A tryptophan on a helix, with a second tryptophan beside it and several acidic side chains nearby, marked the binding site on the target, a peptidoglycan binding-like domain-containing protein from Streptomyces. All structures and binding effects described here were computed, and none was measured in a laboratory.

Target sequence: MNIRKPLARLGFVTASVTLAVTAWAAPAQAHPWASWIGYGQPNDSHGVVCFQDLFNDLWWKTGYHPIAEDRIFGPDTDGAIRAFQQWKGLRPDGIVGPATGTALLDETRDNWQGCDYYIPSY

Starting minibinder: DEMEKKAELYYRVAGSAASAEKRRRTLLKLAQFYYGAQGMSEEDIRKKADEFFAKFEKKYLGQ

In silico complex, binder last:
């Protein structure tokens, strides 16, 4: 894909596109393909361990306990998701979709270590 | 000491899966949270985190 902008939106070369580079630089990349995590969700092991790892960067703030980073979704990870959601004022449904994932990445900006690729986000 | 309790709990649950670099970073974040709220300087916070890191690396991972 040529990233030079020759057309209005997708093209190139217009001043209104002060955005085009900023589009890649400003927002975190949306990852709609990232596995959702939770009971009944795909639970890709990379997404699961990324949640576990990032949760362990802030677990003490949620009132929950740290969890094993074992790539396995189970009751401890469900409890951690719900505790994180409650702490952020989100619906505590135990599902890491884009809302929960975006909040998690926002709280852990200094320690993503590539997990922004595996956590659902807007 | 609340920071020490949290650090020890972290080691029992998650320490064996994490790299040493990640364990050190986690202890620093814990120390920043608890001792920063008490007004401790960043230099002293780092010293405390290093003390707990050495203690719990030996206790739970045998160095």
């Amino acid at each position: 894909m040529n990233i030079r902008k020759p057309l209005a939106r997708l093209g190139f070369v217009t001043a209104s596109v002060t955005l085009a580079v900023t589009a890649w630089a400003a927002p975190a990349q949306a990852h709609p393909w990232a596995s959702w995590i939770g009971y009944g969700q795909p639970n890709d092991s990379h997404g699961v361990v990324c949640f576990q790892d990032l949760f362990n960067d802030l677990w003490w703030k949620t009132g929950y306990h740290p969890i094993a980073e074992d790539r396995i979704f189970g009751p401890d990870t469900d409890g951690a998701i719900r505790a994180f959601q409650q702490w952020k004022g989100l619906r505590p449904d135990g599902i890491v979709g884009p809302a929960t994932g975006t909040a998690l990445l926002d709280e852990t900006r200094d320690n993503w270590q590539g997990c922004d690729y595996y956590i659902p986000s807007y | 000491d609340e920071m020490e309790k949290k650090a020890e709990l972290y080691y029992r649950v998650a320490g064996s899966a994490a790299s040493a670099e990640k364990r050190r970073r986690t202890l620093l974040k814990l120390a920043q949270f608890y001792y920063g709220a008490q007004g401790m300087s960043e230099e002293d916070i780092r010293k405390k985190a290093d003390e707990f890191f050495a203690k719990f690396e030996k206790k739970y991972l045998g160095q």

From the binder's first helix, Lys6 and Leu9 rested on target Trp59, Leu9 and Val13 on Pro66, and Val13 on Ile67. Ala17, in the following loop, met target Glu69. From the second helix, Lys22 formed salt bridges with target Asp53 and Glu69, Arg25 hydrogen-bonded to Asn111, and Lys29 paired with Asp110. Binder Lys29, Leu30 and Phe33 gathered around target Trp60. Each mutant was made from, and compared with, the best design so far, called the parent.

The first mutant had lysine in place of Ala17, methionine in place of Leu30 and glutamine in place of Tyr34, and predicted binding was weaker. Methionine still lay against target Trp60, but position 17 lost Glu69, and position 34, on the second helix, lost its faint touch on Trp60. Either loss may have mattered.

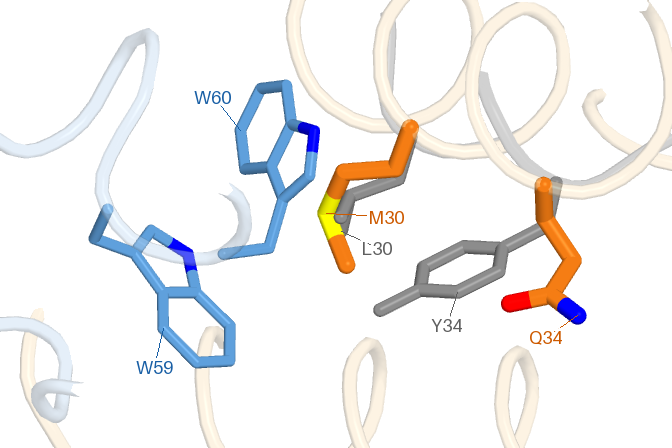
Methionine in place of Leu30 and glutamine in place of Tyr34 near target Trp59 and Trp60, with old side chains gray, new ones orange and target residues blue. In every panel, a dashed line is a polar contact in that particular model; the discussion ignores those that don't recur across predictions.

With phenylalanine in place of Leu9 and leucine in place of both Ala17 and Lys22, the modelled interface deteriorated sharply. The binder could no longer be placed reliably. Leucine cannot form the salt bridges that Lys22 made with target Asp53 and Glu69, a plausible cost, though the other edits may have contributed.

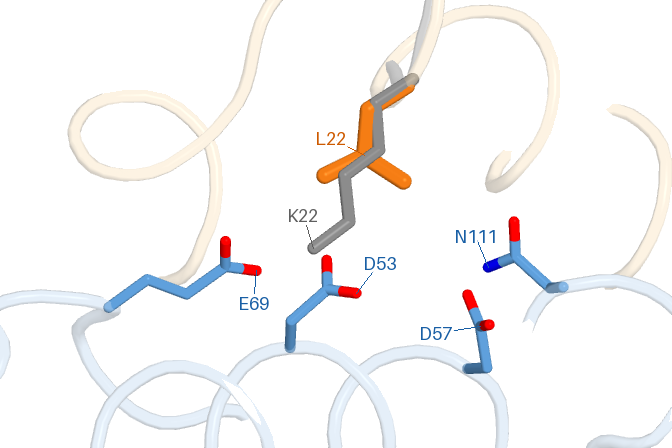
Leucine in place of Lys22, laid onto the parent's pose, near target Asp53, Asp57 and Glu69.

Alanine in place of Leu9, asparagine in place of Tyr10 and phenylalanine in place of Leu30 were together predicted to be very harmful. No convincing arrangement emerged. On the first helix, smaller side chains may have left target Trp59 and Pro66 less covered, while the ring at position 30 may have crowded Trp60.

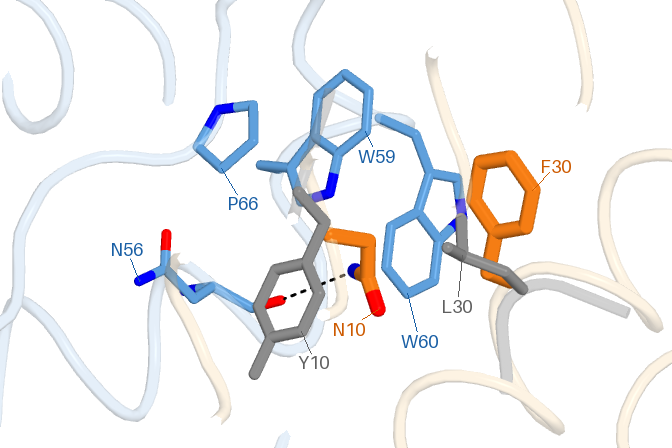
Asparagine in place of Tyr10 and phenylalanine in place of Leu30, with target Asn56, Trp59, Trp60 and Pro66.

Methionine in place of Leu30 with arginine in place of Phe33 was computed to be highly unfavorable. Both original residues had pressed against target Trp60, and the mutant's position was uncertain. Phe33 had also touched target Lys61, so arginine may have brought like charges together.

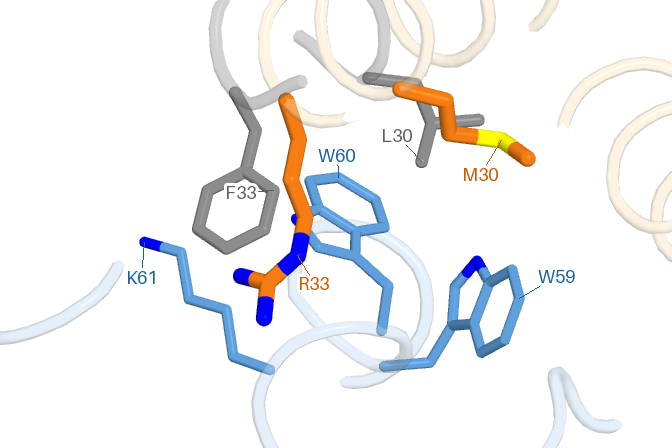
Methionine in place of Leu30 and arginine in place of Phe33, beside target Trp59, Trp60 and Lys61.

For tyrosine in place of Leu9, glutamine in place of Arg25 and arginine in place of Phe33, the predicted effect was strongly negative. Again there was no dependable pose. Losing the aromatic ring against target Trp60 was a suspect shared with the previous mutant, but that edit was never tested alone.

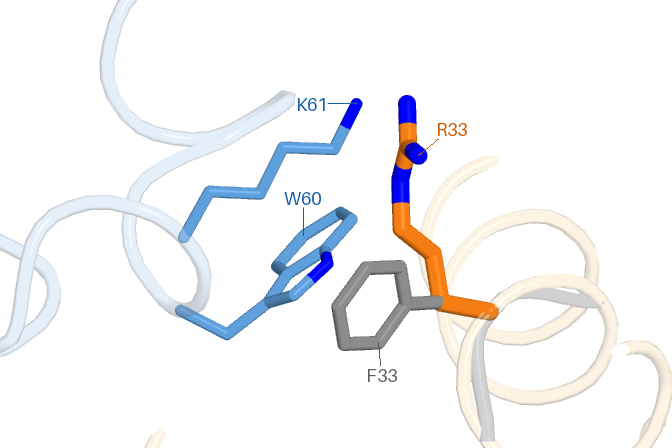
Arginine in place of Phe33, laid onto the parent's pose, with target Trp60 and Lys61.

Tyrosine in place of Ala14 and arginine in place of Lys22 made predicted binding much weaker, leaving the complex poorly defined. Ala14, on the first helix, had only grazed target Asn56 and Ile67. Since arginine preserved the charge facing Asp53 and Glu69, the size or shape of either newcomer was the likelier problem.

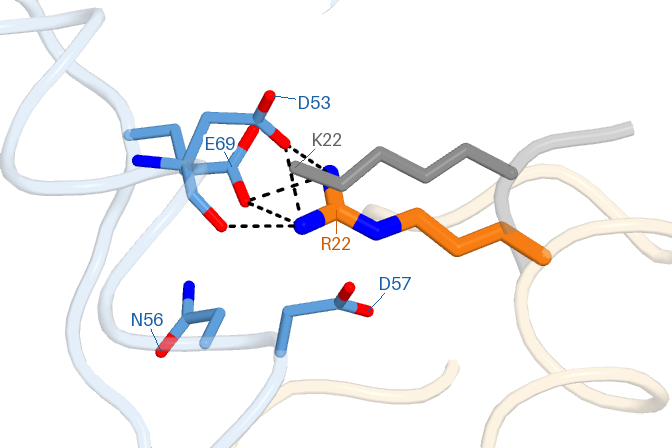
Arginine in place of Lys22 among target Asp53, Asn56, Asp57 and Glu69.

With leucine in place of Ala14 as the only edit, the modelled interface improved. Where alanine had made only glancing contact, leucine lay against target Glu69, perhaps covering the nonpolar stem of the glutamate. This mutant became the parent.

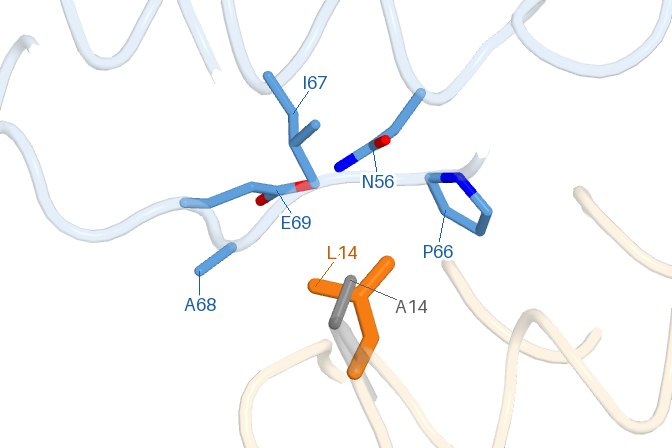
Leucine in place of Ala14, with target Asn56 and the loop from Pro66 to Glu69.

Glutamate in place of Tyr34 was computed to be unfavorable. The tyrosine's light touch on target Trp60 disappeared, and glutamate found no lasting partner. Binder Thr26, on the second helix, gained contact with Trp60, apparently without making up the difference.

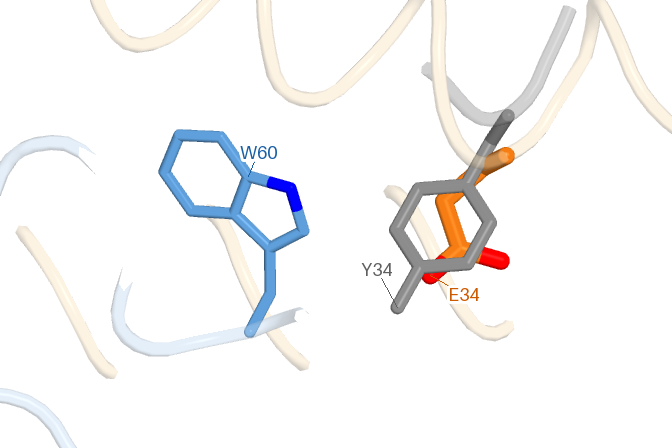
Glutamate in place of Tyr34 near target Trp60.

Isoleucine in place of Arg25 and lysine in place of Leu30 had a large negative predicted effect, and no trustworthy pose remained. Isoleucine could not reproduce arginine's hydrogen bond to target Asn111, and lysine put a charge where leucine had met Trp60. Either could explain the result.

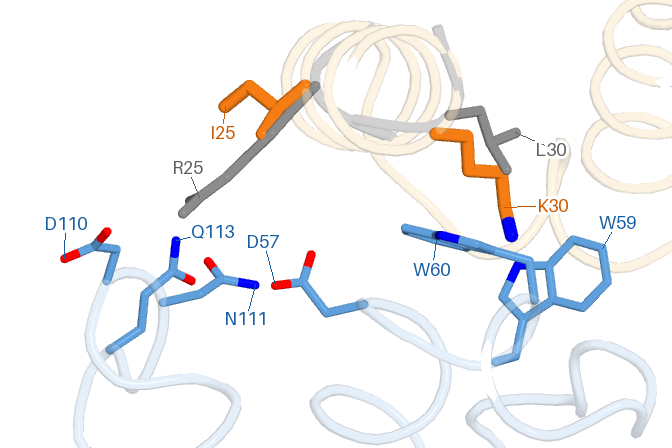
Isoleucine in place of Arg25 and lysine in place of Leu30, laid onto the parent's pose, near target Trp60, Asp110 and Asn111.

Phenylalanine in place of Lys6 was predicted to be very harmful. Yet the ring touched both target Trp59 and Trp60, where lysine had touched only Trp59. The contacts did not explain the outcome, a reminder that touching more of the target need not help.

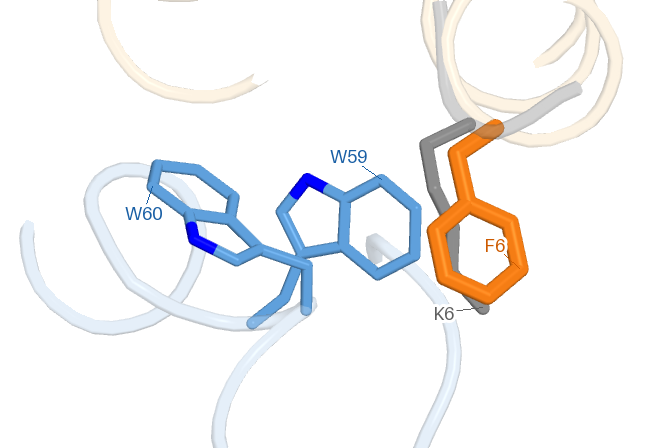
Phenylalanine in place of Lys6 beside target Trp59 and Trp60.

With serine in place of Leu14 and isoleucine in place of Phe33, predicted binding was far weaker. The binder's placement became unclear. Serine probably offered target Glu69 less nonpolar surface, and branched isoleucine may have been a poor substitute for a flat ring against Trp60 and Lys61.

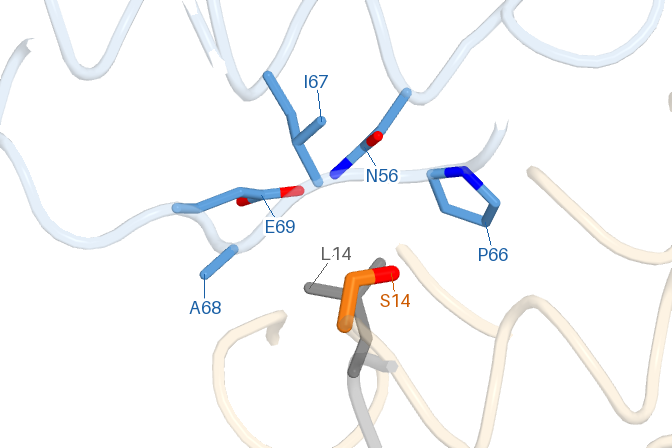
Serine in place of Leu14, with target Asn56, Ile67 and Glu69.

The next mutant carried histidine in place of Arg25, asparagine in place of Thr26 and isoleucine in place of Tyr34, and the modelled interface deteriorated badly. In the parent, Arg25 had bonded to target Asn111, while the other two had brushed Trp60. Histidine may have fallen short of Asn111, but without a reliable structure the cause stayed open.

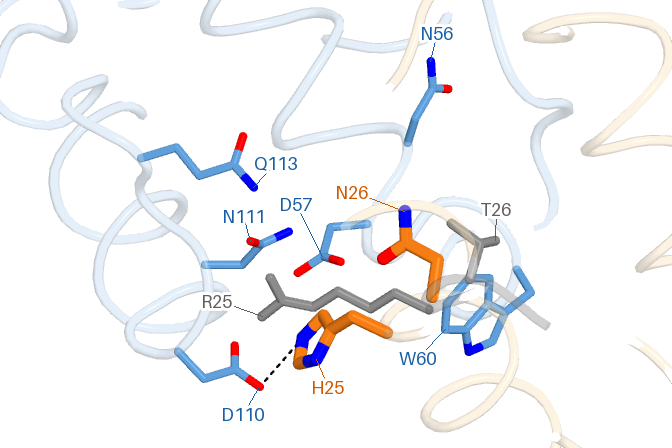
Histidine in place of Arg25 and asparagine in place of Thr26, near target Asn56, Trp60 and Asn111.

Aspartate in place of Glu8, alanine in place of Leu14 and lysine in place of Arg25 had a positive predicted effect. The restored alanine touched target Glu69 and formed a hydrogen bond with it, backbone to backbone, perhaps because a small side chain allowed a closer approach. Lys25 stayed against Asn111 without arginine's hydrogen bond, and Asp8, on the first helix, made no lasting contact. Elsewhere, binder Tyr10 gained target Asn56, while Lys22 settled on Asp53 and traded its salt bridge with Glu69 for one with Asp57. No single edit could be credited, and all three passed into the new parent.

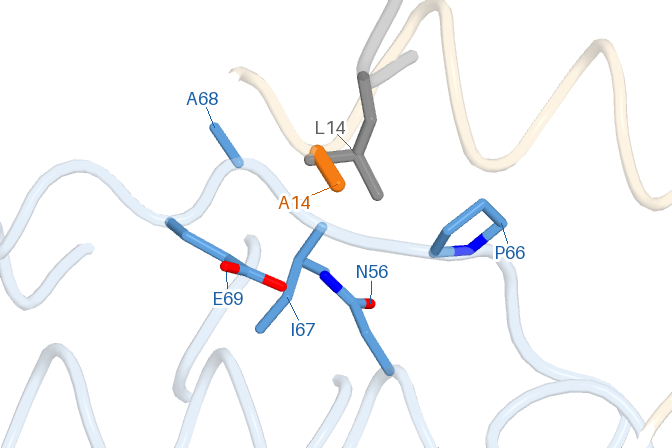
Alanine in place of Leu14, with target Asn56 and the loop from Pro66 to Glu69.

Glutamate in place of Tyr34, now with alanine in place of Lys47 on the third helix, was computed to be favorable. Neither new residue held a contact with the target, although binder Lys6 gained Trp60. Because the same glutamate had been unfavorable alone, the difference could have come from Ala47 or from the changed parent, and the contacts did not settle which. Both edits were carried forward.

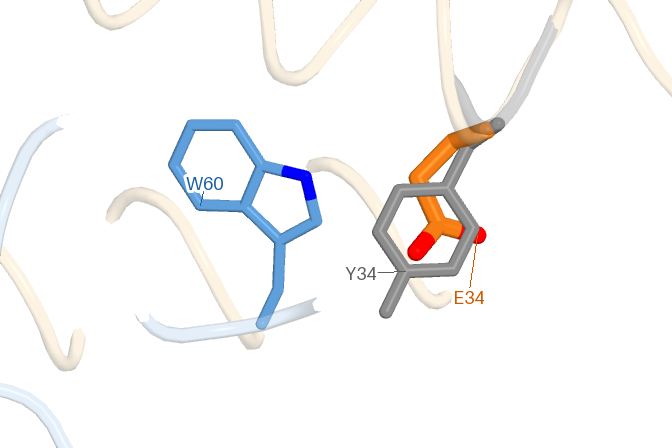
Glutamate in place of Tyr34, with target Trp60.

Phenylalanine in place of Leu9 left predicted binding much weaker. The ring kept target Pro66 and added His65, but binder Tyr10 lost Asn56, and the backbone hydrogen bonds from binder Ala14 and Ala18 to Glu69 disappeared. The extra bulk may have pushed the first helix and its loop out of position.

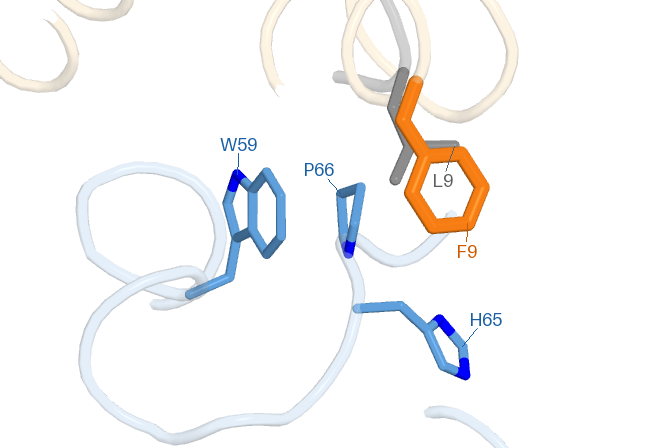
Phenylalanine in place of Leu9 among target Trp59, His65 and Pro66.

Valine in place of Leu9 with lysine in place of Ala18 was predicted to be severely harmful, and the complex had no well-defined arrangement. Valine may have been too short for target Pro66. Lysine, despite acidic neighbors on the target, may have disturbed the binder loop whose backbone had bonded to Glu69.

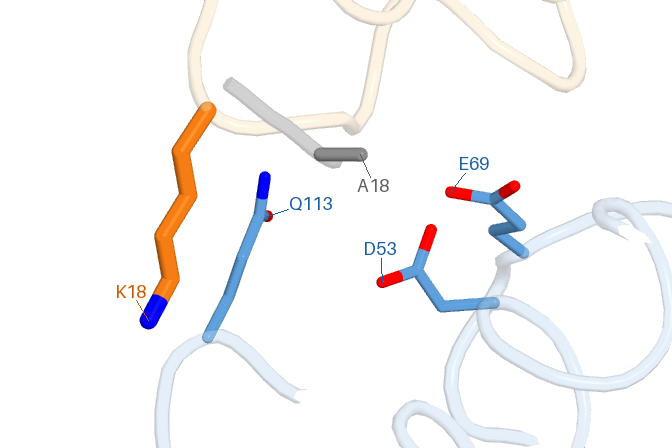
Lysine in place of Ala18 near target Asp53, Glu69 and Gln113.

The best design overall had aspartate in place of Glu8, lysine in place of Arg25, glutamate in place of Tyr34 and alanine in place of Lys47. Its interface was modelled with confidence, and its predicted binding was far stronger than at the start.

Final sequence: DEMEKKADLYYRVAGSAASAEKRRKTLLKLAQFEYGAQGMSEEDIRAKADEFFAKFEKKYLGQ

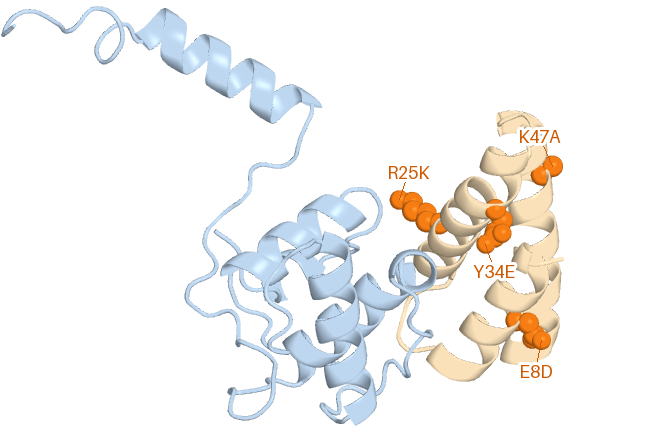
The whole final complex, with the target pale blue, the binder pale orange and side chains that differ from the start as orange spheres.

The predictions favored a binder that covered target Trp60 with nonpolar Leu30 and Phe33, joined by Thr26 and by Lys6 and Lys29, whose long stems suit an aromatic surface. Aliphatic Leu9 and Val13 covered target Pro66. Around this core, the favored design met the target's acids with positive charge, pairing Lys22 with Asp53 and Asp57, and Lys29 with Asp57 and Asp110, while Lys25 and the polar Thr26 met Asn111. Alanines at binder positions 14, 17 and 18 lay close to target Glu69, although leucine also suited position 14 in an earlier parent.

The clearest edits to avoid, each predicted to be very harmful alone, were phenylalanine at position 6 and at position 9. Every mutant that replaced Lys22, Leu30 or Phe33, or enlarged Ala17 or Ala18, was also disfavored, but always alongside other edits, so the predictions argued more tentatively for keeping those residues.